Our target is a methyltransferase from Bacillales, or possibly one domain of it. The site runs along an exposed beta strand, with a hydrophobic patch to one side and a mix of aromatic and charged residues beyond.

Here is the target: MLADNGIFIFDTRFPSKEELIQPSTEEYWTSVSDEKGRKCDLYTEMTYDSIQQIQHYITTRRFYEDDMQVEELKTTIDLRYTYPQELERLLVVNGFELLHIYNDWEGNELGEDCYSMVVVCRKKK

And here is our starting minibinder, 78 residues long: MDKEIKKLLKKAKKLLKLARKLRKKGKKVTIEFEGEPVTFDFTPVNPEDPFYEQISVTLPDPGIYVFENNYKGAIPPR

Co-folded model of the target and the binder:
């Protein structure tokens, strides 16, 4: 993919304490209107597998007409977290040199209360 | 060194902003940018979640590859 000295820049989630200690019960997230004008309430629930470092999210959408639930849709996403020291080792094993980790695409520095990482690395010769 | 790395980040931001303008043109688009071919790929790596978006931007020689995840509709924003 990249030539020697090529640059790889990517984002990934930072596993902040707040993100990982959320209740595992279903919680209200937000409400929207669908394309038919129906009220849609969104709920999330998550679990965290700390052995595999995978966060499992379930998002439930409940659609209403005249205050009666008429439809329900569930979607899932699994998010593997990689901590900064672990990430650097993975990059080195795969032939990359870590140049910097930022909190965001604006170049703010990473801190303990951050929710994301933007990683800049270079492919080694 | 810090200034050079920040220049790379600023270039990545510019390309991602352009990618968002081009998104509706298809799953994979190659255009000329500053005399170089640039490829934008909107094909998701994880197609199972329709609310999860991914953007890849590839520049040739020596190469810059930028990859962005967008969880906007999949999980609550932070």
């Amino acid at each position: 993919m990249l030539a020697d000295n090529g640059i790889f820049i990517f984002d990934t989630r930072f596993p902040s304490k707040e993100e990982l200690i959320q209740p595992s019960t279903e919680e209200y997230w937000t409400s929207v209107s669908d394309e038919k004008g129906r009220k849609c309430d969104l709920y999330t629930e998550m679990t965290y597998d700390s052995i595999q470092q995978i966060q499992h999210y379930i998002t439930t959408r409940r659609f209403y007409e005249d205050d009666m639930q008429v439809e329900e849709l569930k979607t899932t996403i699994d998010l593997r977290y990689t901590y900064p020291q672990e990430l650097e080792r993975l990059l080195v094993v795969n032939g990359f040199e870590l140049l910097h980790i930022y909190n965001d695409w604006e170049g703010n520095e990473l801190g303990e209360d951050c929710y994301s990482m933007v990683v800049v690395c270079r492919k080694k010769k | 060194m810090d200034k050079e790395i920040k220049k790379l980040l600023k270039k990545a931001k510019k390309l991602l902003k352009l990618a968002r303008k081009l998104r509706k043109k298809g799953k994979k688009v190659t255009i000329e940018f500053e005399g170089e071919p640039v490829t934008f790929d909107f094909t998701p790596v994880n197609p199972e979640d329709p609310f999860y978006e991914q953007i890849s931007v590839t520049l040739p020689d020596p190469g810059i590859y930028v990859f962005e995840n967008n969880y906007k509709g999949a999980i609550p924003p932070r």

The binder pairs its fourth strand with that target strand, rests its first helix on the patch, and reaches farther with a loop and its tail. Every structure and binding outcome here is computed rather than measured. Each round edits the best design so far, which I call the working design.

In round one, L9Y/E68D makes predicted binding weaker. The binder's helix residue Leu9 lies against target Tyr102 and Trp105. Tyrosine keeps both and adds hydrogen bonds to the target backbone, but binder Ile5 and Lys6 lose Tyr102. On the binder strand, Asp68 gives up glutamate's contact with Trp105 and sits near the target's like-charged Asp11. Either edit could be responsible.

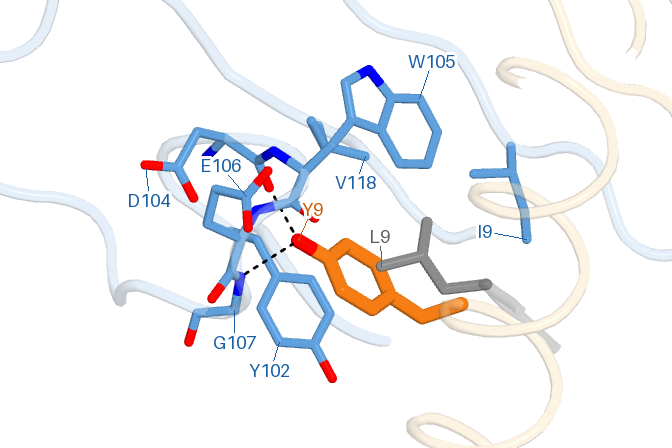
L9Y beside target Tyr102 and Trp105, with the old side chain gray, the new one orange and target residues blue. Throughout, dashed lines are the polar contacts of just the one model drawn; the text goes by what most predictions agree on, which may be fewer bonds.

Should the binder carry L16M/G63S, our second round, its predicted affinity falls. Serine on the binder strand adds a hydrogen bond to the backbone of target Ala3, but methionine on the helix loses leucine's hold on target Trp105. That loss may outweigh the new bond.

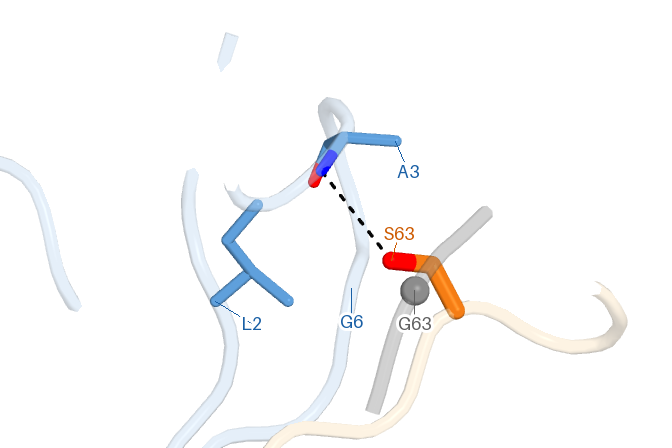
G63S near target Leu2, Ala3 and Gly6.

In round three, the I64V/K72M variant is a worse binder than the working design, by prediction. Valine on the strand still meets target Ile7, and the tail's Lys72 only grazes target Trp29 before methionine replaces it. These contacts leave the drop unexplained.

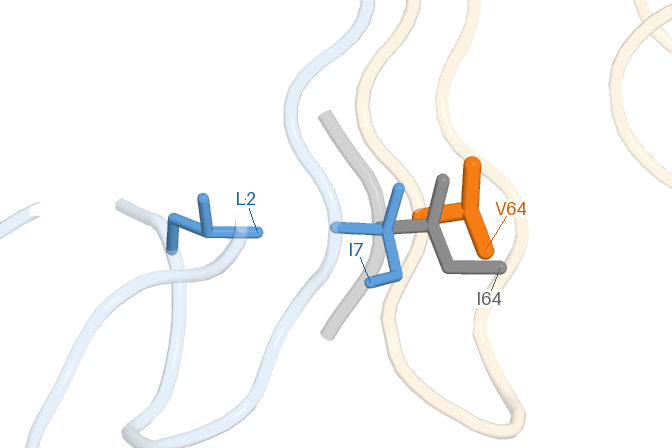
I64V beside target Leu2 and Ile7.

Round four, Y65E/F67A, is worth a look because it doesn't appreciably move predicted binding. Both strand positions lose their rings yet keep their backbone hydrogen bonds to target Ile7, Ile9 and Asp11. Strand pairing uses the main chain, which probably explains the tolerance. A tie leaves the working design unchanged.

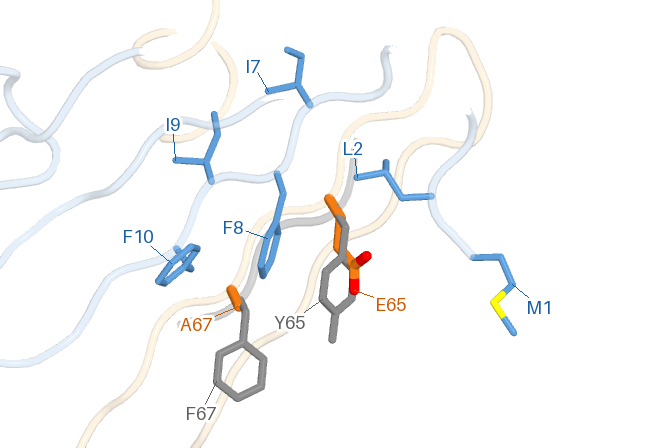
Y65E/F67A along target Ile7, Phe8, Ile9 and Phe10.

In round five, L9M/K13Y weakens modelled binding. On the helix, methionine keeps leucine's partners and adds target Val118, while tyrosine gives up lysine's salt bridge to target Glu106. Binder Lys6, Ala12 and Tyr52 also lose contacts, so the cost may lie in the wider fit.

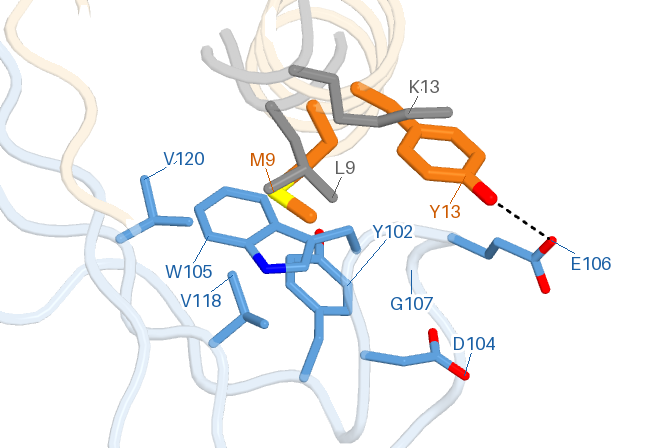
L9M/K13Y against target Tyr102, Trp105, Glu106 and Val118.

Give the binder D49N/F67Q in round six, and its computed affinity rises. The loop's Asp49 hardly reaches the target, whereas asparagine rests on target Thr75 and hydrogen-bonds to the backbone of Thr76. Nearby, binder Phe51 gains target Leu73, while Gln67 preserves the binder's strand pairing. An amide can donate a hydrogen bond where aspartate cannot, a plausible explanation, though neither edit is tested alone. This becomes the working design.

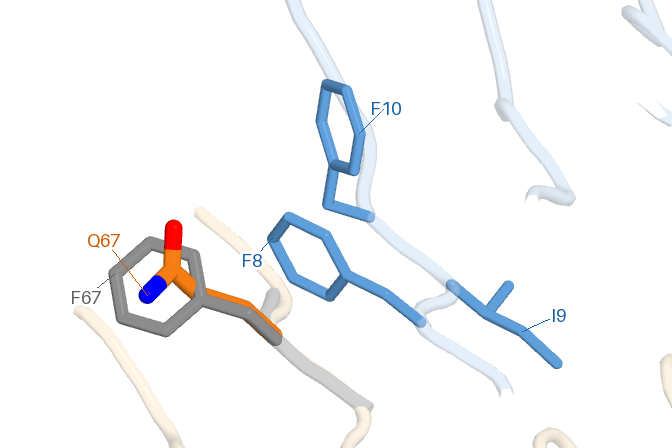
F67Q beside target Phe8, Ile9 and Phe10.

Round seven's N49D/I64V variant is predicted to bind worse than the working design. Restoring aspartate removes the loop's contacts with target Thr75 and Thr76 at that position, while valine touches target Ile7. That fits a useful role for asparagine, but valine may share the blame.

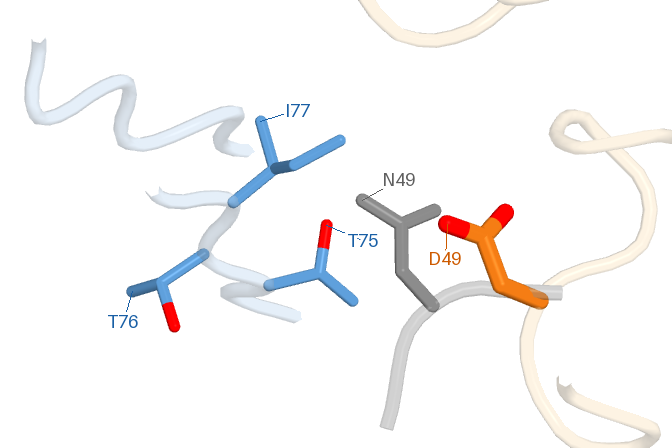
N49D near target Thr75, Thr76 and Ile77.

Round eight, F51L/R78Y, deserves a look because it impairs predicted binding. The loop's Phe51 lies across target Arg61, Leu73 and Thr75, and the smaller leucine only brushes Arg61. At the binder's tip, tyrosine hydrogen-bonds to target Gln22 but cannot replace arginine's salt bridge with Glu19. Both losses plausibly matter.

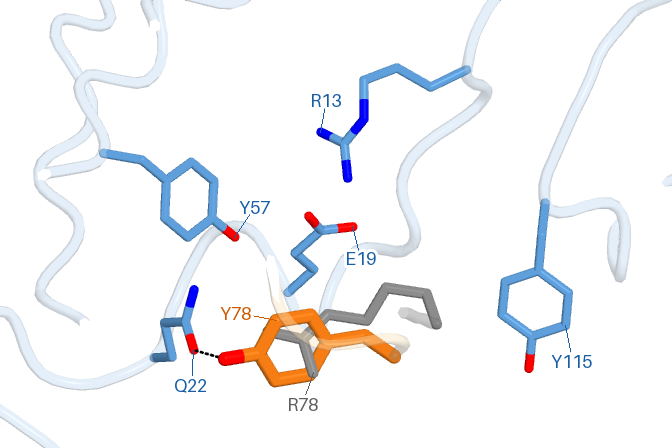
R78Y among target Glu19, Gln22 and Tyr115.

In round nine, L16Q/V66G makes predicted binding far weaker. Both original residues press on target Trp105. Glutamine still reaches it from the helix but is more polar, glycine on the strand loses it, and so does binder Glu68. I suspect poorer hydrophobic cover for that ring, perhaps compounded by glycine loosening the strand.

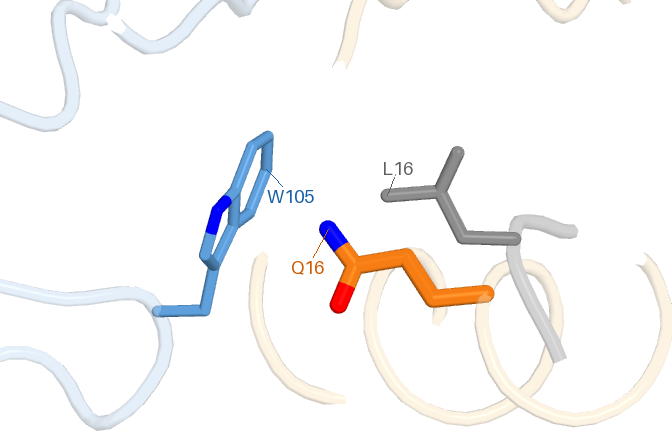
L16Q beside target Trp105.

Should the binder carry F51P/I64V, in round ten, its expected affinity falls. Valine meets target Ile7, but proline keeps none of phenylalanine's contacts, and binder Asn49 loses its bond to target Thr76. Proline's constrained backbone may reshape the loop.

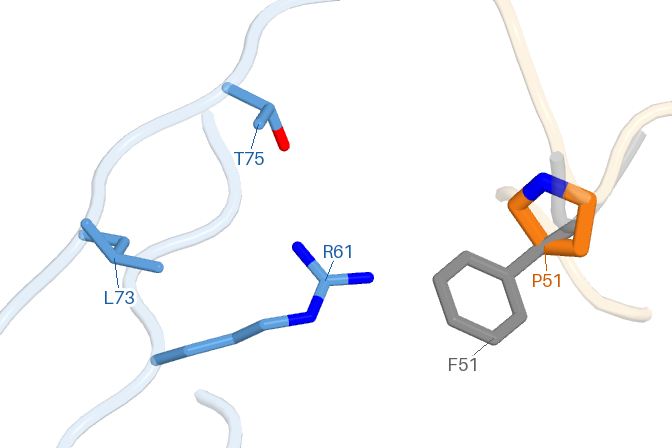
F51P near target Arg61, Leu73 and Thr75.

Round eleven's L8P/I64Y variant is modelled to bind about as well as the working design. Proline keeps leucine's contact with target Ile7, and tyrosine meets that residue more fully than isoleucine does. Binder Leu9 loses target Trp105, while binder Glu4 gains a salt bridge to target Arg122. Proline usually strains a helix, but here gains and losses may cancel.

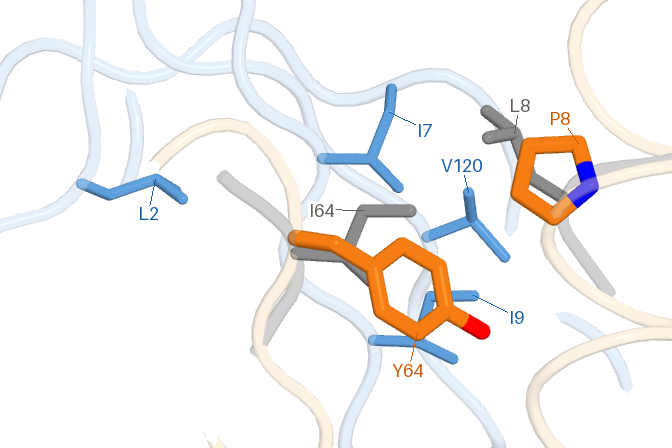
L8P/I64Y around target Ile7 and Ile9.

Consider round twelve, P50D/R78H, which impairs computed binding. Aspartate loses proline's faint touch on target Thr75, and its loop neighbors lose contacts with target Thr76 and Arg61. Histidine keeps the tail on target Tyr115 but, being shorter and mostly neutral, lacks arginine's salt bridge to Glu19. Either region could account for the decline.

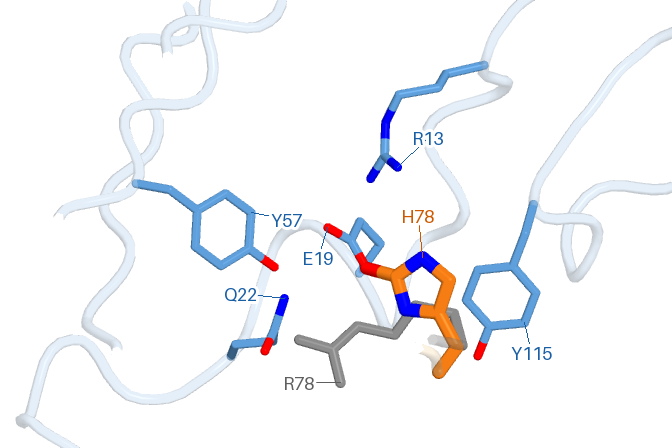
R78H near target Glu19 and Tyr115.

In round thirteen, K6L/N69Q makes predicted binding essentially no different. Leucine leans on target Tyr102 as lysine does. At the end of the binder strand, glutamine loses asparagine's side-chain hydrogen bonds to target Asp11 but keeps the one from its own backbone, which may be enough.

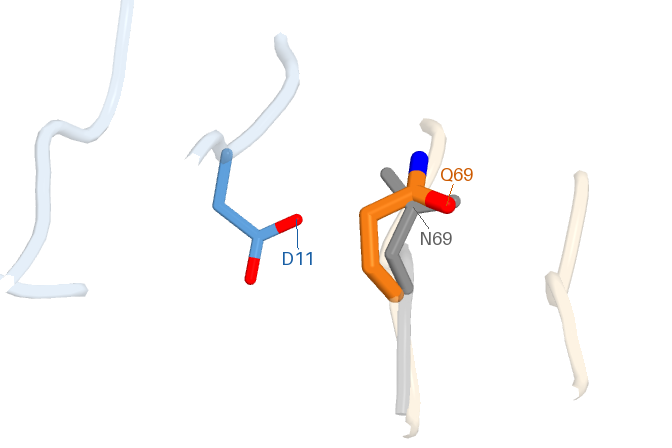
N69Q beside target Asp11.

With I75Y/P77R in round fourteen, the binder's predicted affinity falls. In the tail, tyrosine keeps isoleucine's partners, target Arg13 and Tyr57, and adds a hydrogen bond to Arg13. Arginine, however, trades proline's contact with target Trp29 for Tyr115. Proline sits well against aromatic rings and stiffens a tail, so its loss may be the cost.

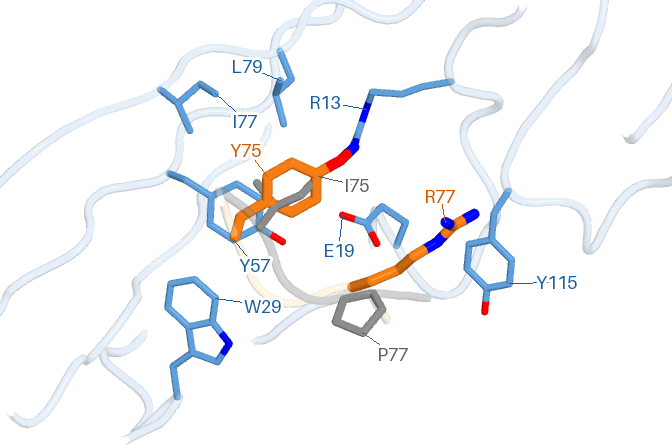
I75Y/P77R among target Arg13, Trp29, Tyr57 and Tyr115.

Round fifteen's D41E/P62T variant is predicted to bind better than the working design. Neither position, one in the second strand and one in a loop, has a lasting target contact before or after. Binder Ala12 shifts from target Ile9 to Trp105, but it does that in weaker variants too, so the contacts don't explain the gain. We carry both edits forward.

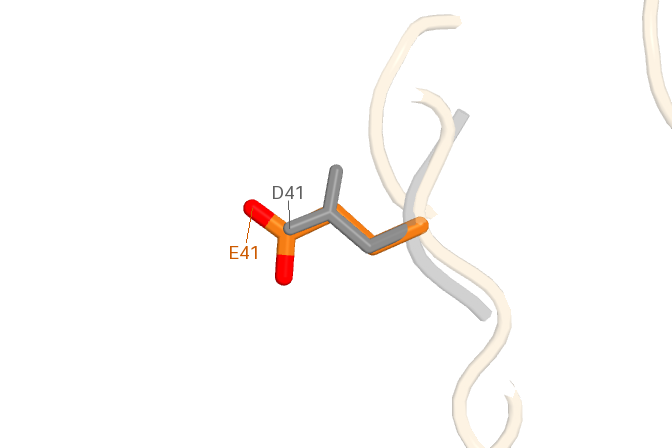
D41E, with no target residue close enough to draw.

Round sixteen, K6R/V57I, is worth a look because it leaves modelled binding about level. Arginine keeps lysine's hydrogen bond to the backbone of target Gly107 but leaves Tyr102, suggesting that this contact is dispensable. Binder position 57, in the third strand, stays off the target.

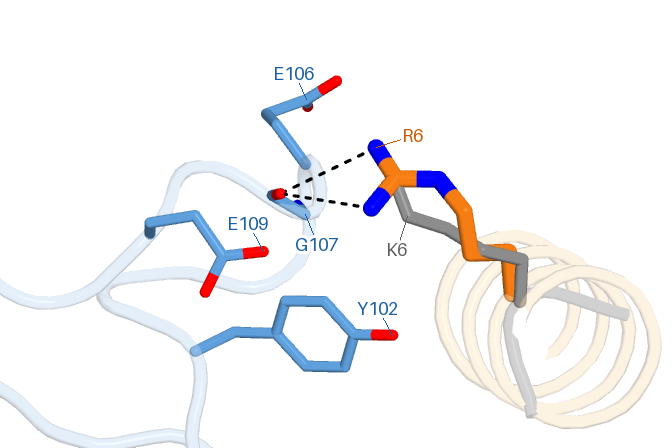
K6R near target Tyr102 and Gly107.

In round seventeen, K13E/Y65F makes no real difference to predicted binding. Glutamate still touches target Trp105, but replaces the salt bridge to Glu106 with a like-charge pairing. Phenylalanine loses target Leu2 while keeping Phe8 and the strand pairing. The salt bridge seems to contribute little, as is common on protein surfaces.

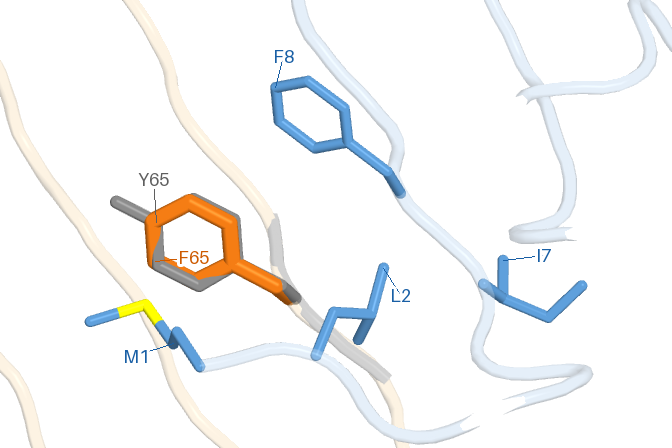
Y65F beside target Leu2, Ile7 and Phe8.

Should the binder carry I5V/L8V, in round eighteen, its computed affinity holds roughly steady. On the helix, Val5 keeps target Leu99, Tyr102 and Val120, while position 8 switches from target Ile7 to Ile9. Slightly smaller hydrophobic side chains apparently suffice.

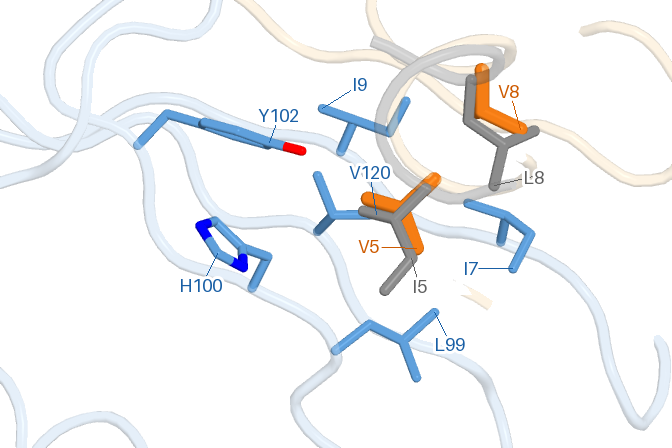
I5V/L8V against target Ile7, Ile9, Leu99, Tyr102 and Val120.

Round nineteen's L9F/K13E variant is predicted to be about as good a binder as the working design. Phenylalanine keeps leucine's partners and adds target Glu106, Gly107 and Val118. Glutamate loses the salt bridge, and other helix residues slip off target Tyr102 and Trp105. The larger ring may gain contact at its neighbors' expense.

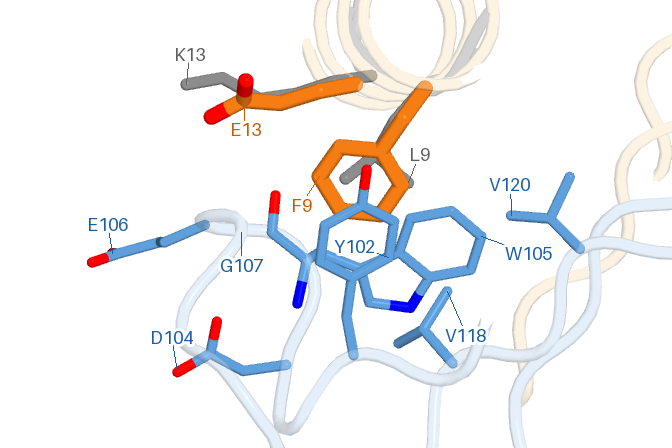
L9F/K13E against target Tyr102, Trp105, Glu106 and Val118.

So the best design carries D41E/D49N/P62T/F67Q. It is predicted to bind better than the start, and its interface is modelled with confidence.

Here is its sequence: MDKEIKKLLKKAKKLLKLARKLRKKGKKVTIEFEGEPVTFEFTPVNPENPFYEQISVTLPDTGIYVQENNYKGAIPPR

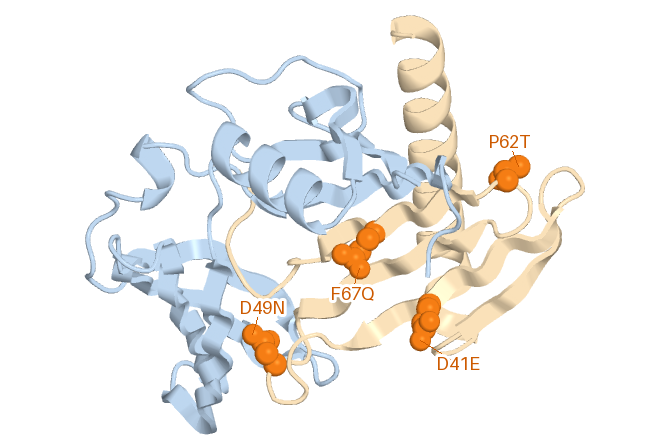
The whole final complex, with the target pale blue, the binder pale orange and side chains that differ from the start as orange spheres.

What, then, does this target want? The predictions favor a binder strand whose backbone, at positions 63, 65, 67 and 69, pairs with target Ile7 through Asp11, with latitude in the side chains at the last three. They favor hydrophobic helix residues at 5 and 9, and binder Leu16 and Val66 against target Trp105. The charge at binder position 13 appears optional.

In the binder's loop, they favor an amide at 49 and an aromatic ring at 51. In its tail, they favor Pro77 against target Trp29 and Arg78 paired with target Glu19. Binder Glu41 and Thr62 are favored together, for reasons we cannot see.

Because the edits come in pairs, these individual preferences remain inferences. Still, the predictions argue against making binder position 16 polar while cutting 66 back to glycine, against valine at 64, which appears only in weaker variants, and against buying a new hydrogen bond at the price of existing packing.